# Mutational analysis of a nanobody modelled against a cellulose binding domain-containing protein

The target was a cellulose binding domain-containing protein from Streptosporangiaceae, possibly represented by only part of the full chain.

Target sequence: APSTQYQFYVIARDAAGNSSPPSGAVTFTTTSGGTGGGCSAAYKVTNSWQGNFQGEVTVQNTGTKATAGWTVKWTFPNGQKITTMWNGTYTQSGGDVTVKNAGYNGTLQPGASALLGFQATWTGTNGLPTGVTCTAS

Starting nanobody (VHH) sequence: QVQLQESGGGLVQAGGSLRLSCKASGISVSGSNVTWYRQAPGKERELVALIEYEGYTYTVDSVKGRFTISRDNVQNTVYLEMNNLKPEDTAVYYCNALDIRRQKFYWGQGTQVTVSS

This is the structural model for those sequences.
């Protein structure tokens, strides 16, 4: 069954200026219904500034067999536009985004994960996608 | 025209050291968030270290204590000092800058680091 969990990252400093790991992430997890197994995808915004943000999507094989590849889809609600991506290959039409695995991270053993990252623009509001789906092949 | 140029890569024996440079032109490193990523063949590109324009730094656990990120505003350059190198550090290293004023990301072309055992 799909589940949704939201976290967000804040890069924090102590009073002496020392860095610390991010304090949270916004996640959204969806499990596809693929035969013999599925995958989940968790979308998160890792850093956000006025007009730009960086996000990550974690793809996990939730099934019992290795994947041959994976596809993640989501819809941006606020006109966000991807400008670059790594560890995945994207297309975007309006708010609709499709991401396919890169040439090196499509095979995931059961329980294994891939992590793609992207940079994107936004204006007004940087709302989270309402539907993230993952399909393993 | 904005350009980031990485340098300082090369072949080094395990246990050795290298310092990578990300020299910027057309933007100021003092007004930028700069991140080092690396990508080994057949592996995903991954974050290694970052420095924000305010001076805040972060280094991932796998290289903490061995890699240090720093910035020289006079030379307009961000450095990645890499010590006690291991074969698993072999990768192409890329710098990425978010220019806060222009609100744009820029990437360098990468520099190869090869650590032999």

The site spanned target strand residues including Asn47, Trp49, Asn52, Gln54, Trp86 and Gln119, with loop residues such as Gln50, Asn87, Tyr104 and Asn105. Numbering runs sequentially along each chain and follows no antibody scheme. All structures and effects were computed, and none was confirmed by experiment.

Initially, the nanobody's framework contacted target Gln54, Trp86 and the region around Asn87 and Tyr104. Its CDR3 lay against target Trp49, Asn52 and Gln119, while CDR2 formed salt bridges to target Arg13. Each step mutated the incumbent, the best design up to that point, and was compared with it.

## Step 1: I100R

I100R was predicted to boost binding and was carried forward. In CDR3, Ile100 had only grazed target Trp49, whereas Arg100 packed against it, plausibly because a longer side chain can lie along the indole ring. The pose shifted, bringing binder Phe105 onto target Gln54 and binder Trp107 onto target Gln119.

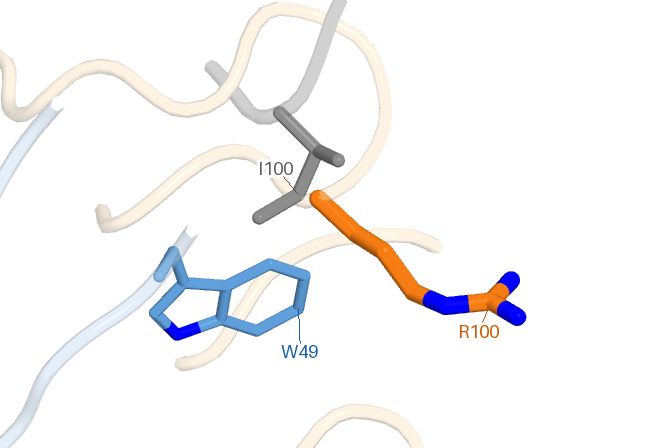
I100R beside target Trp49, with the old side chain in gray, the new one in orange and target residues in blue. Here and below, any dashes link polar atoms that lie close in one sampled model; the text follows the consensus of the predictions, so the two can differ.

## Step 2: F105T

With F105T, predicted affinity fell sharply. Phe105 of CDR3 had rested on target Asn52, Phe53, Gln54 and Gln119, and the variant could not be placed with confidence. Threonine was probably too small to cover this stretch of strand surface.

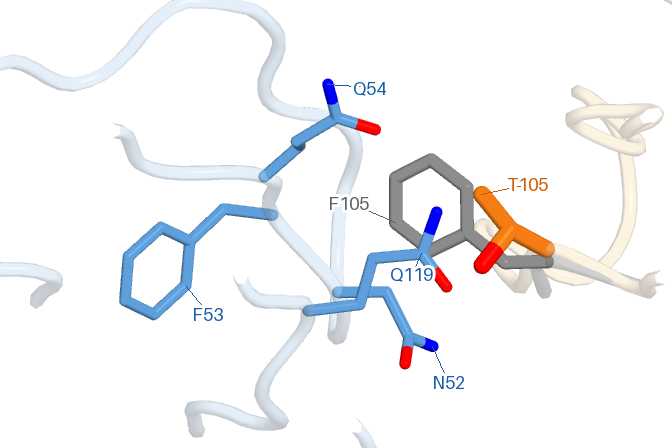
F105T laid onto the earlier pose, with target Asn52, Phe53, Gln54 and Gln119.

## Step 3: R100Y

R100Y left predicted affinity essentially unchanged, so Arg100 stayed. In a shifted pose, the tyrosine kept the packing on target Trp49 and also reached target Pro22. A positive charge thus appeared dispensable here, provided a large side chain met the indole.

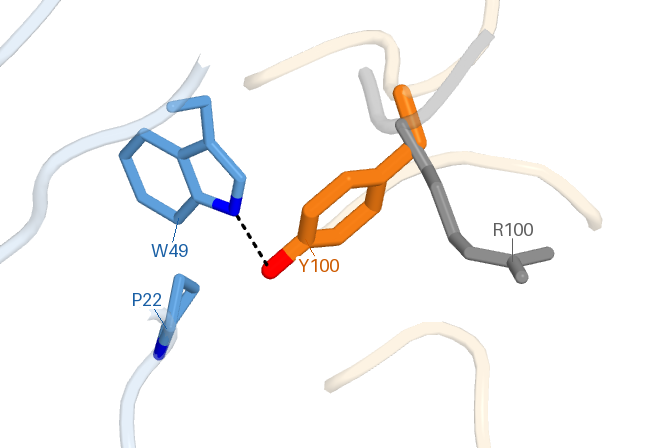
R100Y with target Pro22 and Trp49.

## Step 4: F105H

F105H underperformed badly in silico. No reliable pose emerged to replace the phenylalanine's packing on target Asn52, Phe53, Gln54 and Gln119. Histidine is aromatic, but its smaller, more polar ring was apparently a poor substitute.

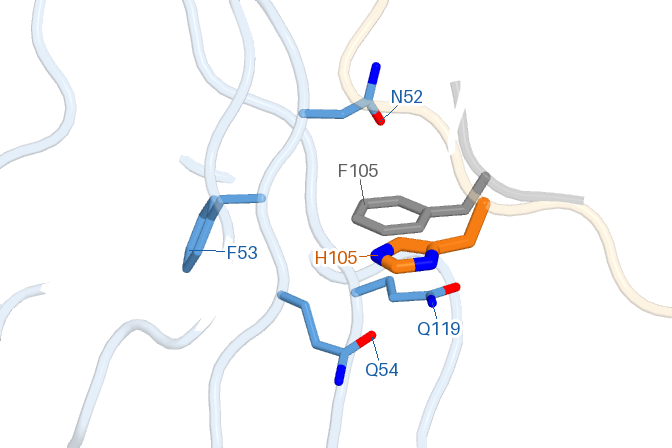
F105H superimposed on the earlier pose, among target Asn52, Phe53, Gln54 and Gln119.

## Step 5: E52T

E52T was far inferior by the score. Glu52 of CDR2 had packed against target Arg13, whereas the shorter threonine only brushed target Ala12, and the pose moved. Lost reach or lost charge could have been responsible, and this step did not distinguish them.

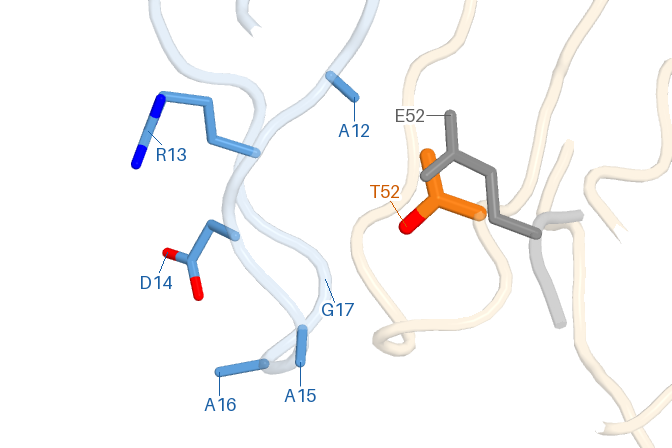
E52T near target residues Ala12 through Gly17.

## Step 6: L50R+L98F

L50R+L98F performed on a par with the incumbent in silico and was not retained. In CDR2, Arg50 hydrogen-bonded to target Asn47, where leucine had made no lasting contact. In CDR3, Phe98 kept the leucine's packing on target Trp49 and added Asn52. As the pose shifted, binder Phe105 traded target Phe53 and Gln54 for Trp49, and binder Trp107 left target Gln119. Gains and losses may have cancelled.

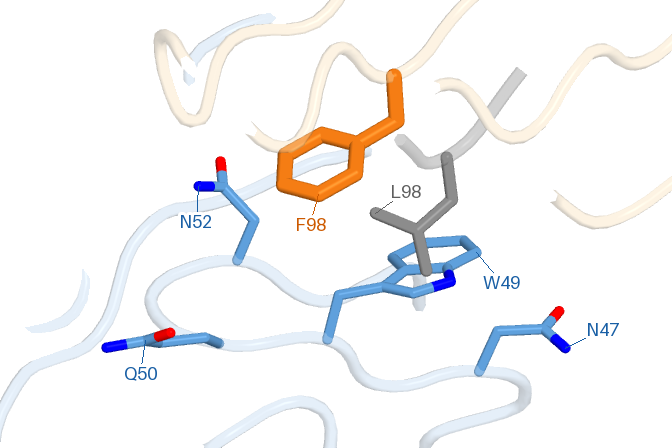
L98F with target Asn47, Trp49, Gln50 and Asn52.

## Step 7: Y53T+Y56N

Y53T+Y56N was predicted to diminish binding greatly. Both mutations removed CDR2 rings. Tyr53 had packed on target Trp49 and threonine did not, while neither residue at position 56 held a consistent contact. The pose changed, and binder Phe105 lost target Gln54. Uncovering Trp49 was a plausible cause, although neither mutation was tested alone.

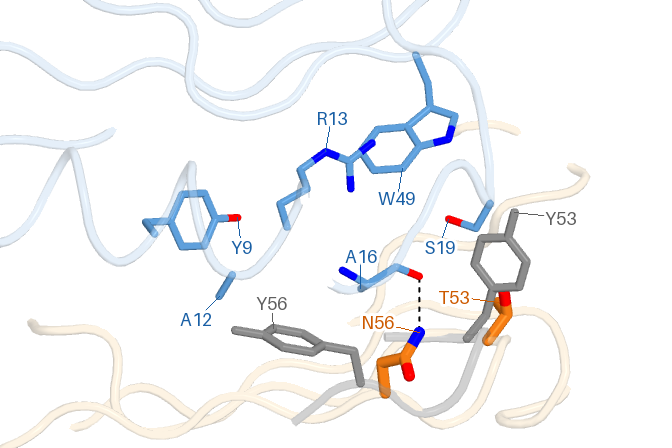
Y53T and Y56N with target Tyr9, Ala12, Arg13, Ala16, Ser19 and Trp49.

## Step 8: L98V

After L98V, predicted affinity dropped steeply. Valine still packed on target Trp49, as leucine had, while binder Phe105 gained that residue and binder Trp107 lost target Gln119. The shorter, β-branched side chain may have fitted less snugly, but the contacts did not explain so large an effect.

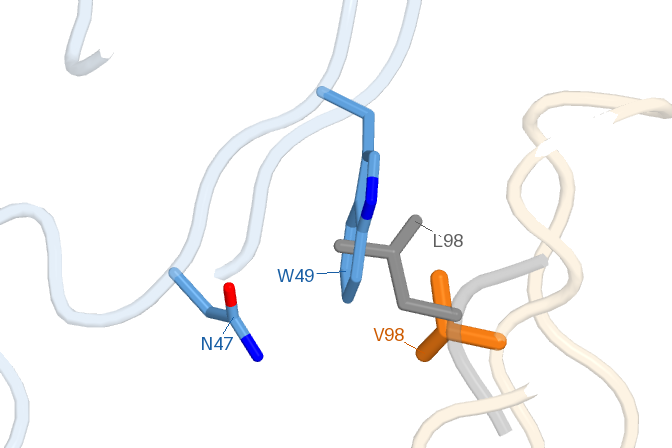
L98V beside target Asn47 and Trp49.

## Step 9: E52N+F105Q

E52N+F105Q scored as far inferior to the incumbent. Binder Glu52 had touched target Arg13 and binder Phe105 the strand surface from target Asn52 to Gln119, but the variant yielded no trustworthy pose. Both positions had already proved sensitive, so either mutation might have sufficed.

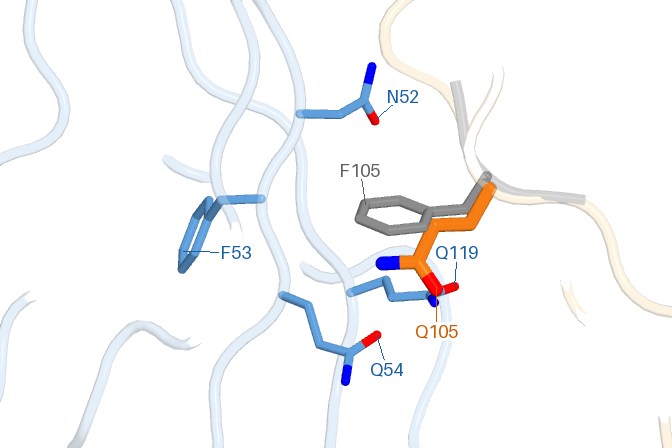
F105Q placed on the earlier pose, with target Asn52, Phe53, Gln54 and Gln119.

## Step 10: Y58F+L98F

Y58F+L98F underperformed by a wide margin in silico, and its pose was uncertain. In the incumbent, Tyr58 of CDR2 had no persistent target contact and Leu98 packed on target Trp49. Because Phe98 had been tolerated alongside Arg50, the missing Tyr58 hydroxyl or the particular combination may have mattered. The contacts left this unresolved.

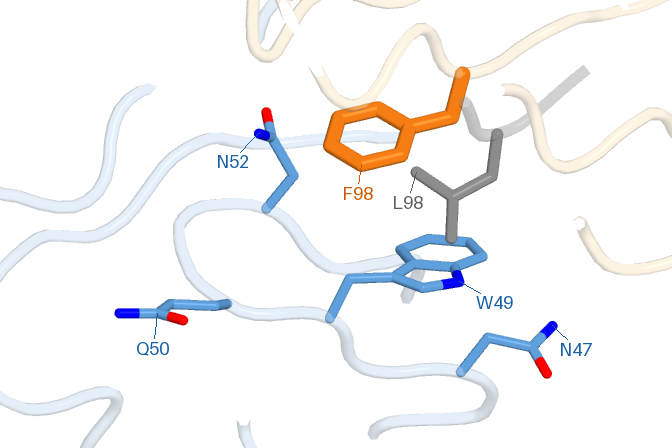
L98F near target Asn47, Trp49, Gln50 and Asn52.

## Step 11: E52K+Q103G

With E52K+Q103G, predicted affinity rose, and the variant became the incumbent. Binder Lys52 gave up the glutamate's contact with target Arg13 and formed no stable replacement. In CDR3, Gly103 lost the glutamine's packing on target Trp49 and Gln50 but kept the backbone hydrogen bond to target Asn52. Glycine may have let the loop settle into the shifted pose, though neither mutation could be credited separately. The Arg13 contact was evidently not essential.

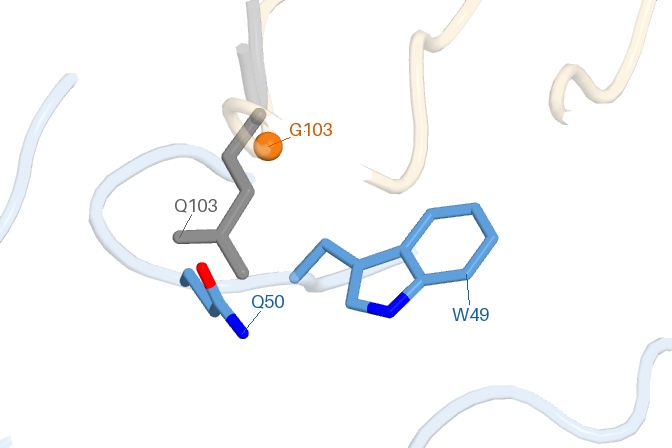
Q103G with target Trp49 and Gln50.

## Step 12: S28T

S28T made no appreciable difference to predicted binding and was set aside. The pose moved, but neither serine nor threonine at this CDR1 position engaged the target consistently, as suited a conservative change outside the interface.

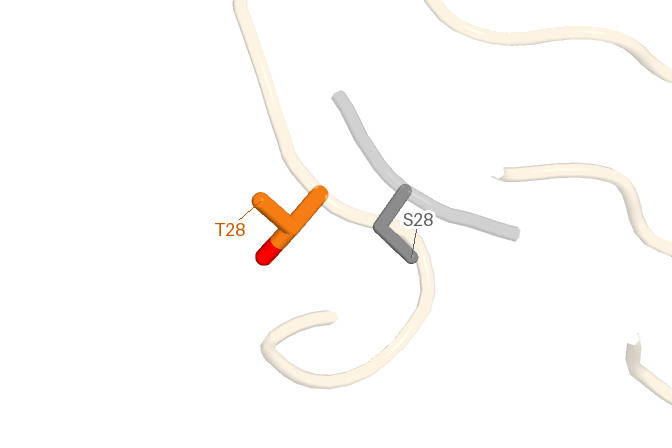
S28T, with no target residue close enough to be drawn.

## Step 13: K52S

K52S was predicted to diminish binding severely. The pose shifted, yet neither residue held a regular target contact, so the contacts offered no explanation. Together with E52T, the result suggested that length mattered more than the sign of the charge at binder position 52, perhaps through the shape of CDR2.

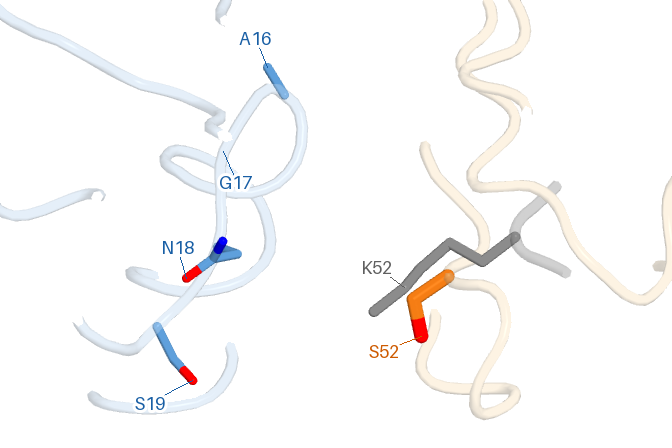
K52S near target Ala16, Gly17, Asn18 and Ser19.

## Step 14: N96T

By the score, N96T was about equal to the incumbent, and Asn96 was kept. This CDR3 asparagine had hydrogen-bonded to target Gln119, which threonine scarcely reached in the altered pose. That bond therefore seemed to contribute little by itself.

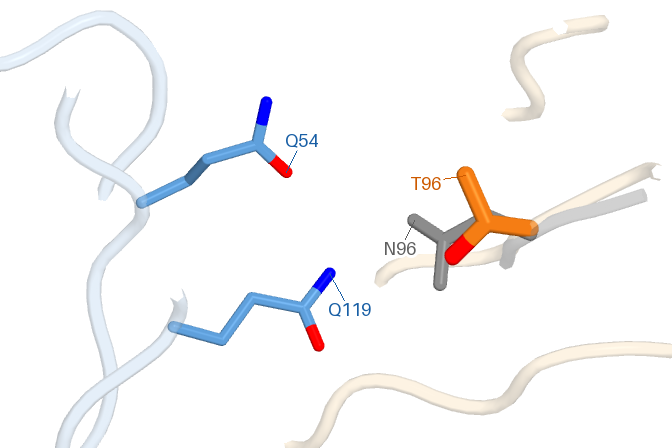
N96T with target Gln54 and Gln119.

## Step 15: Y53W+F105Y

Y53W+F105Y outperformed the incumbent in silico and replaced it. Binder Trp53 packed on target Trp49, as tyrosine had. Binder Tyr105 preserved the phenylalanine's packing and added hydrogen bonds to target Asn47 and the Gln54 backbone, consistent with a hydroxyl finding polar partners at the ring's edge. With the change in pose, binder Arg100 gained a backbone hydrogen bond to target Gln50, and binder Leu98 left target Trp49. The two mutations' shares of the gain were not separated.

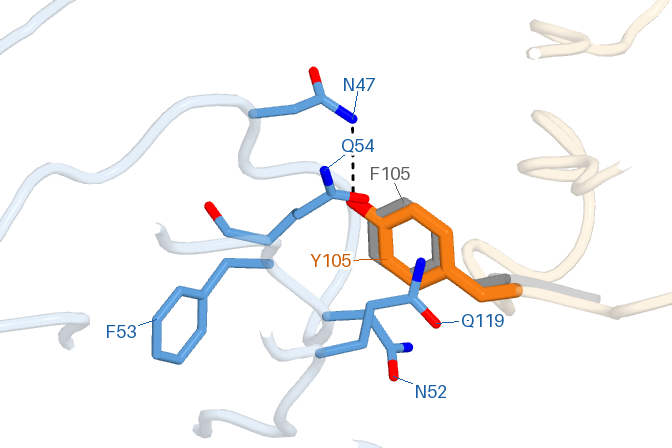
F105Y with target Asn47, Asn52, Phe53, Gln54 and Gln119.

## Step 16: R100F+Y105F

R100F+Y105F lowered predicted affinity. Binder Phe100 kept the packing and backbone hydrogen bond to target Trp49 but lost the bond to Gln50. Binder Phe105 packed as before, without the hydrogen bonds to target Asn47 and Gln54. The pose shifted, and binder Trp53 came away from target Trp49. Since an aromatic residue had been tolerated at position 100, the lost hydroxyl was a reasonable suspect, though it was not isolated.

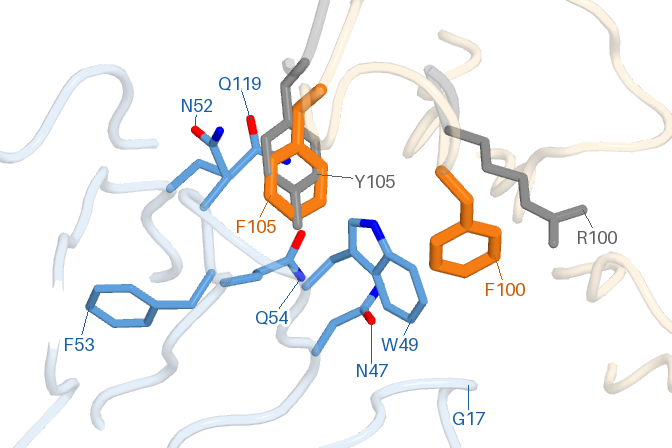
R100F and Y105F with target Gly17, Asn47, Trp49, Asn52, Phe53, Gln54 and Gln119.

## Step 17: N33S+G103E

For N33S+G103E, predicted affinity fell substantially. Position 33 in CDR1 had no steady contact before or after. Binder Glu103 packed on target Gln50 and kept the backbone bond to target Asn52. In the new pose, binder Leu98 regained target Trp49, but binder Arg100 lost both backbone hydrogen bonds and binder Tyr105 lost its packing on target Gln54. The glutamate may have displaced CDR3, although N33S could also have contributed.

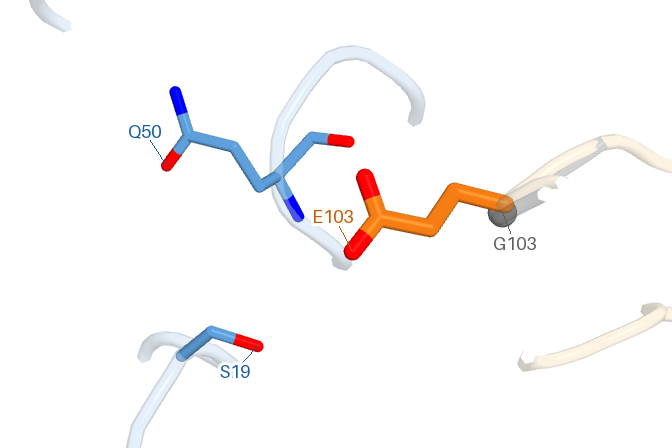
G103E with target Ser19 and Gln50, the old binder laid onto the new pose.

## Step 18: N33S+Y105L

N33S+Y105L was markedly inferior by the score. Binder position 33 again made no lasting contact. In a shifted pose, binder Leu105 packed on target Gln54, Trp86 and Gln119 and formed a backbone bond to Gln119, abandoning Asn47, Asn52 and Phe53. Hydrogen bonds from binder Tyr37, Asn96 and Arg100 to target Gln54, Gln119 and Gln50, respectively, also disappeared. Leucine probably could not replace the flat ring, but a role for N33S was not excluded.

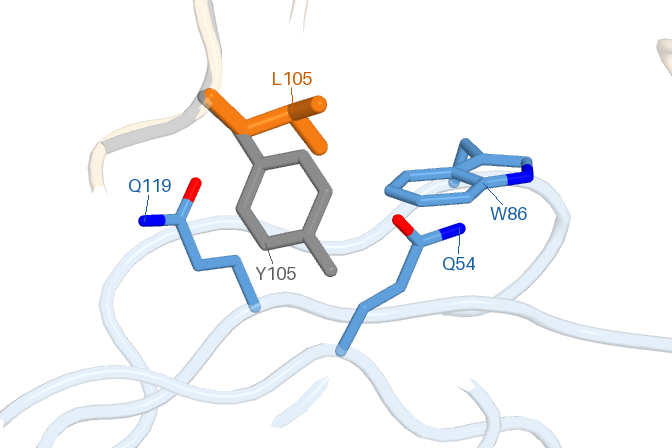
Y105L with target Gln54, Trp86 and Gln119, the old binder overlaid on the new pose.

## Final design and what the predictions favor

The best design, from step 15, carried E52K+Y53W+I100R+Q103G+F105Y. It was far superior to the starting nanobody by the score, and its interface was predicted with confidence.

Final sequence: QVQLQESGGGLVQAGGSLRLSCKASGISVSGSNVTWYRQAPGKERELVALIKWEGYTYTVDSVKGRFTISRDNVQNTVYLEMNNLKPEDTAVYYCNALDRRRGKYYWGQGTQVTVSS

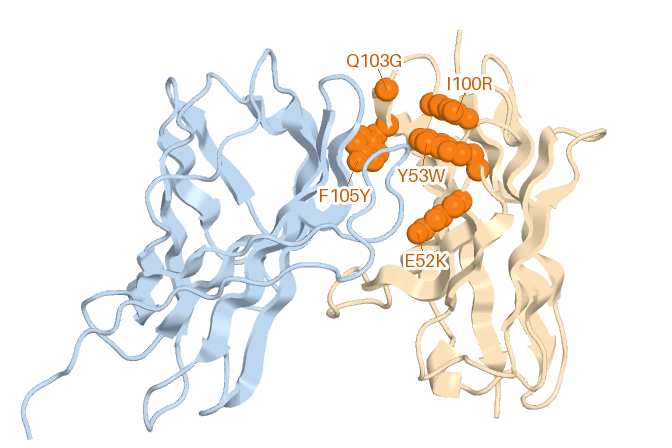
The final complex, with the target in pale blue, the binder in pale orange and side chains that differ from the start as orange spheres.

The predictions favored a six-membered aromatic ring at binder position 105, covering target Asn52, Phe53, Gln54 and Gln119. The best design used tyrosine, which also bonded to target Asn47. Around target Trp49, they favored large side chains: tryptophan or tyrosine at binder position 53, and arginine or tyrosine at 100. Leucine at 98, a long residue at 52 and glycine at 103 completed the preferred set, although glycine was only introduced together with Lys52.

The framework, never mutated, carried the rest of the modelled interface. Binder Tyr37, Arg45 and Trp107 packed on target Trp86, while binder Gln39 and Glu44 hydrogen-bonded to target Tyr104 and Asn105, respectively.

The predictions argued most clearly against threonine or histidine at binder position 105, valine at 98, and serine or threonine at 52. With less certainty, because they appeared only in pairs of mutations, they also disfavored glutamine or leucine at 105, threonine at 53 and glutamate at 103.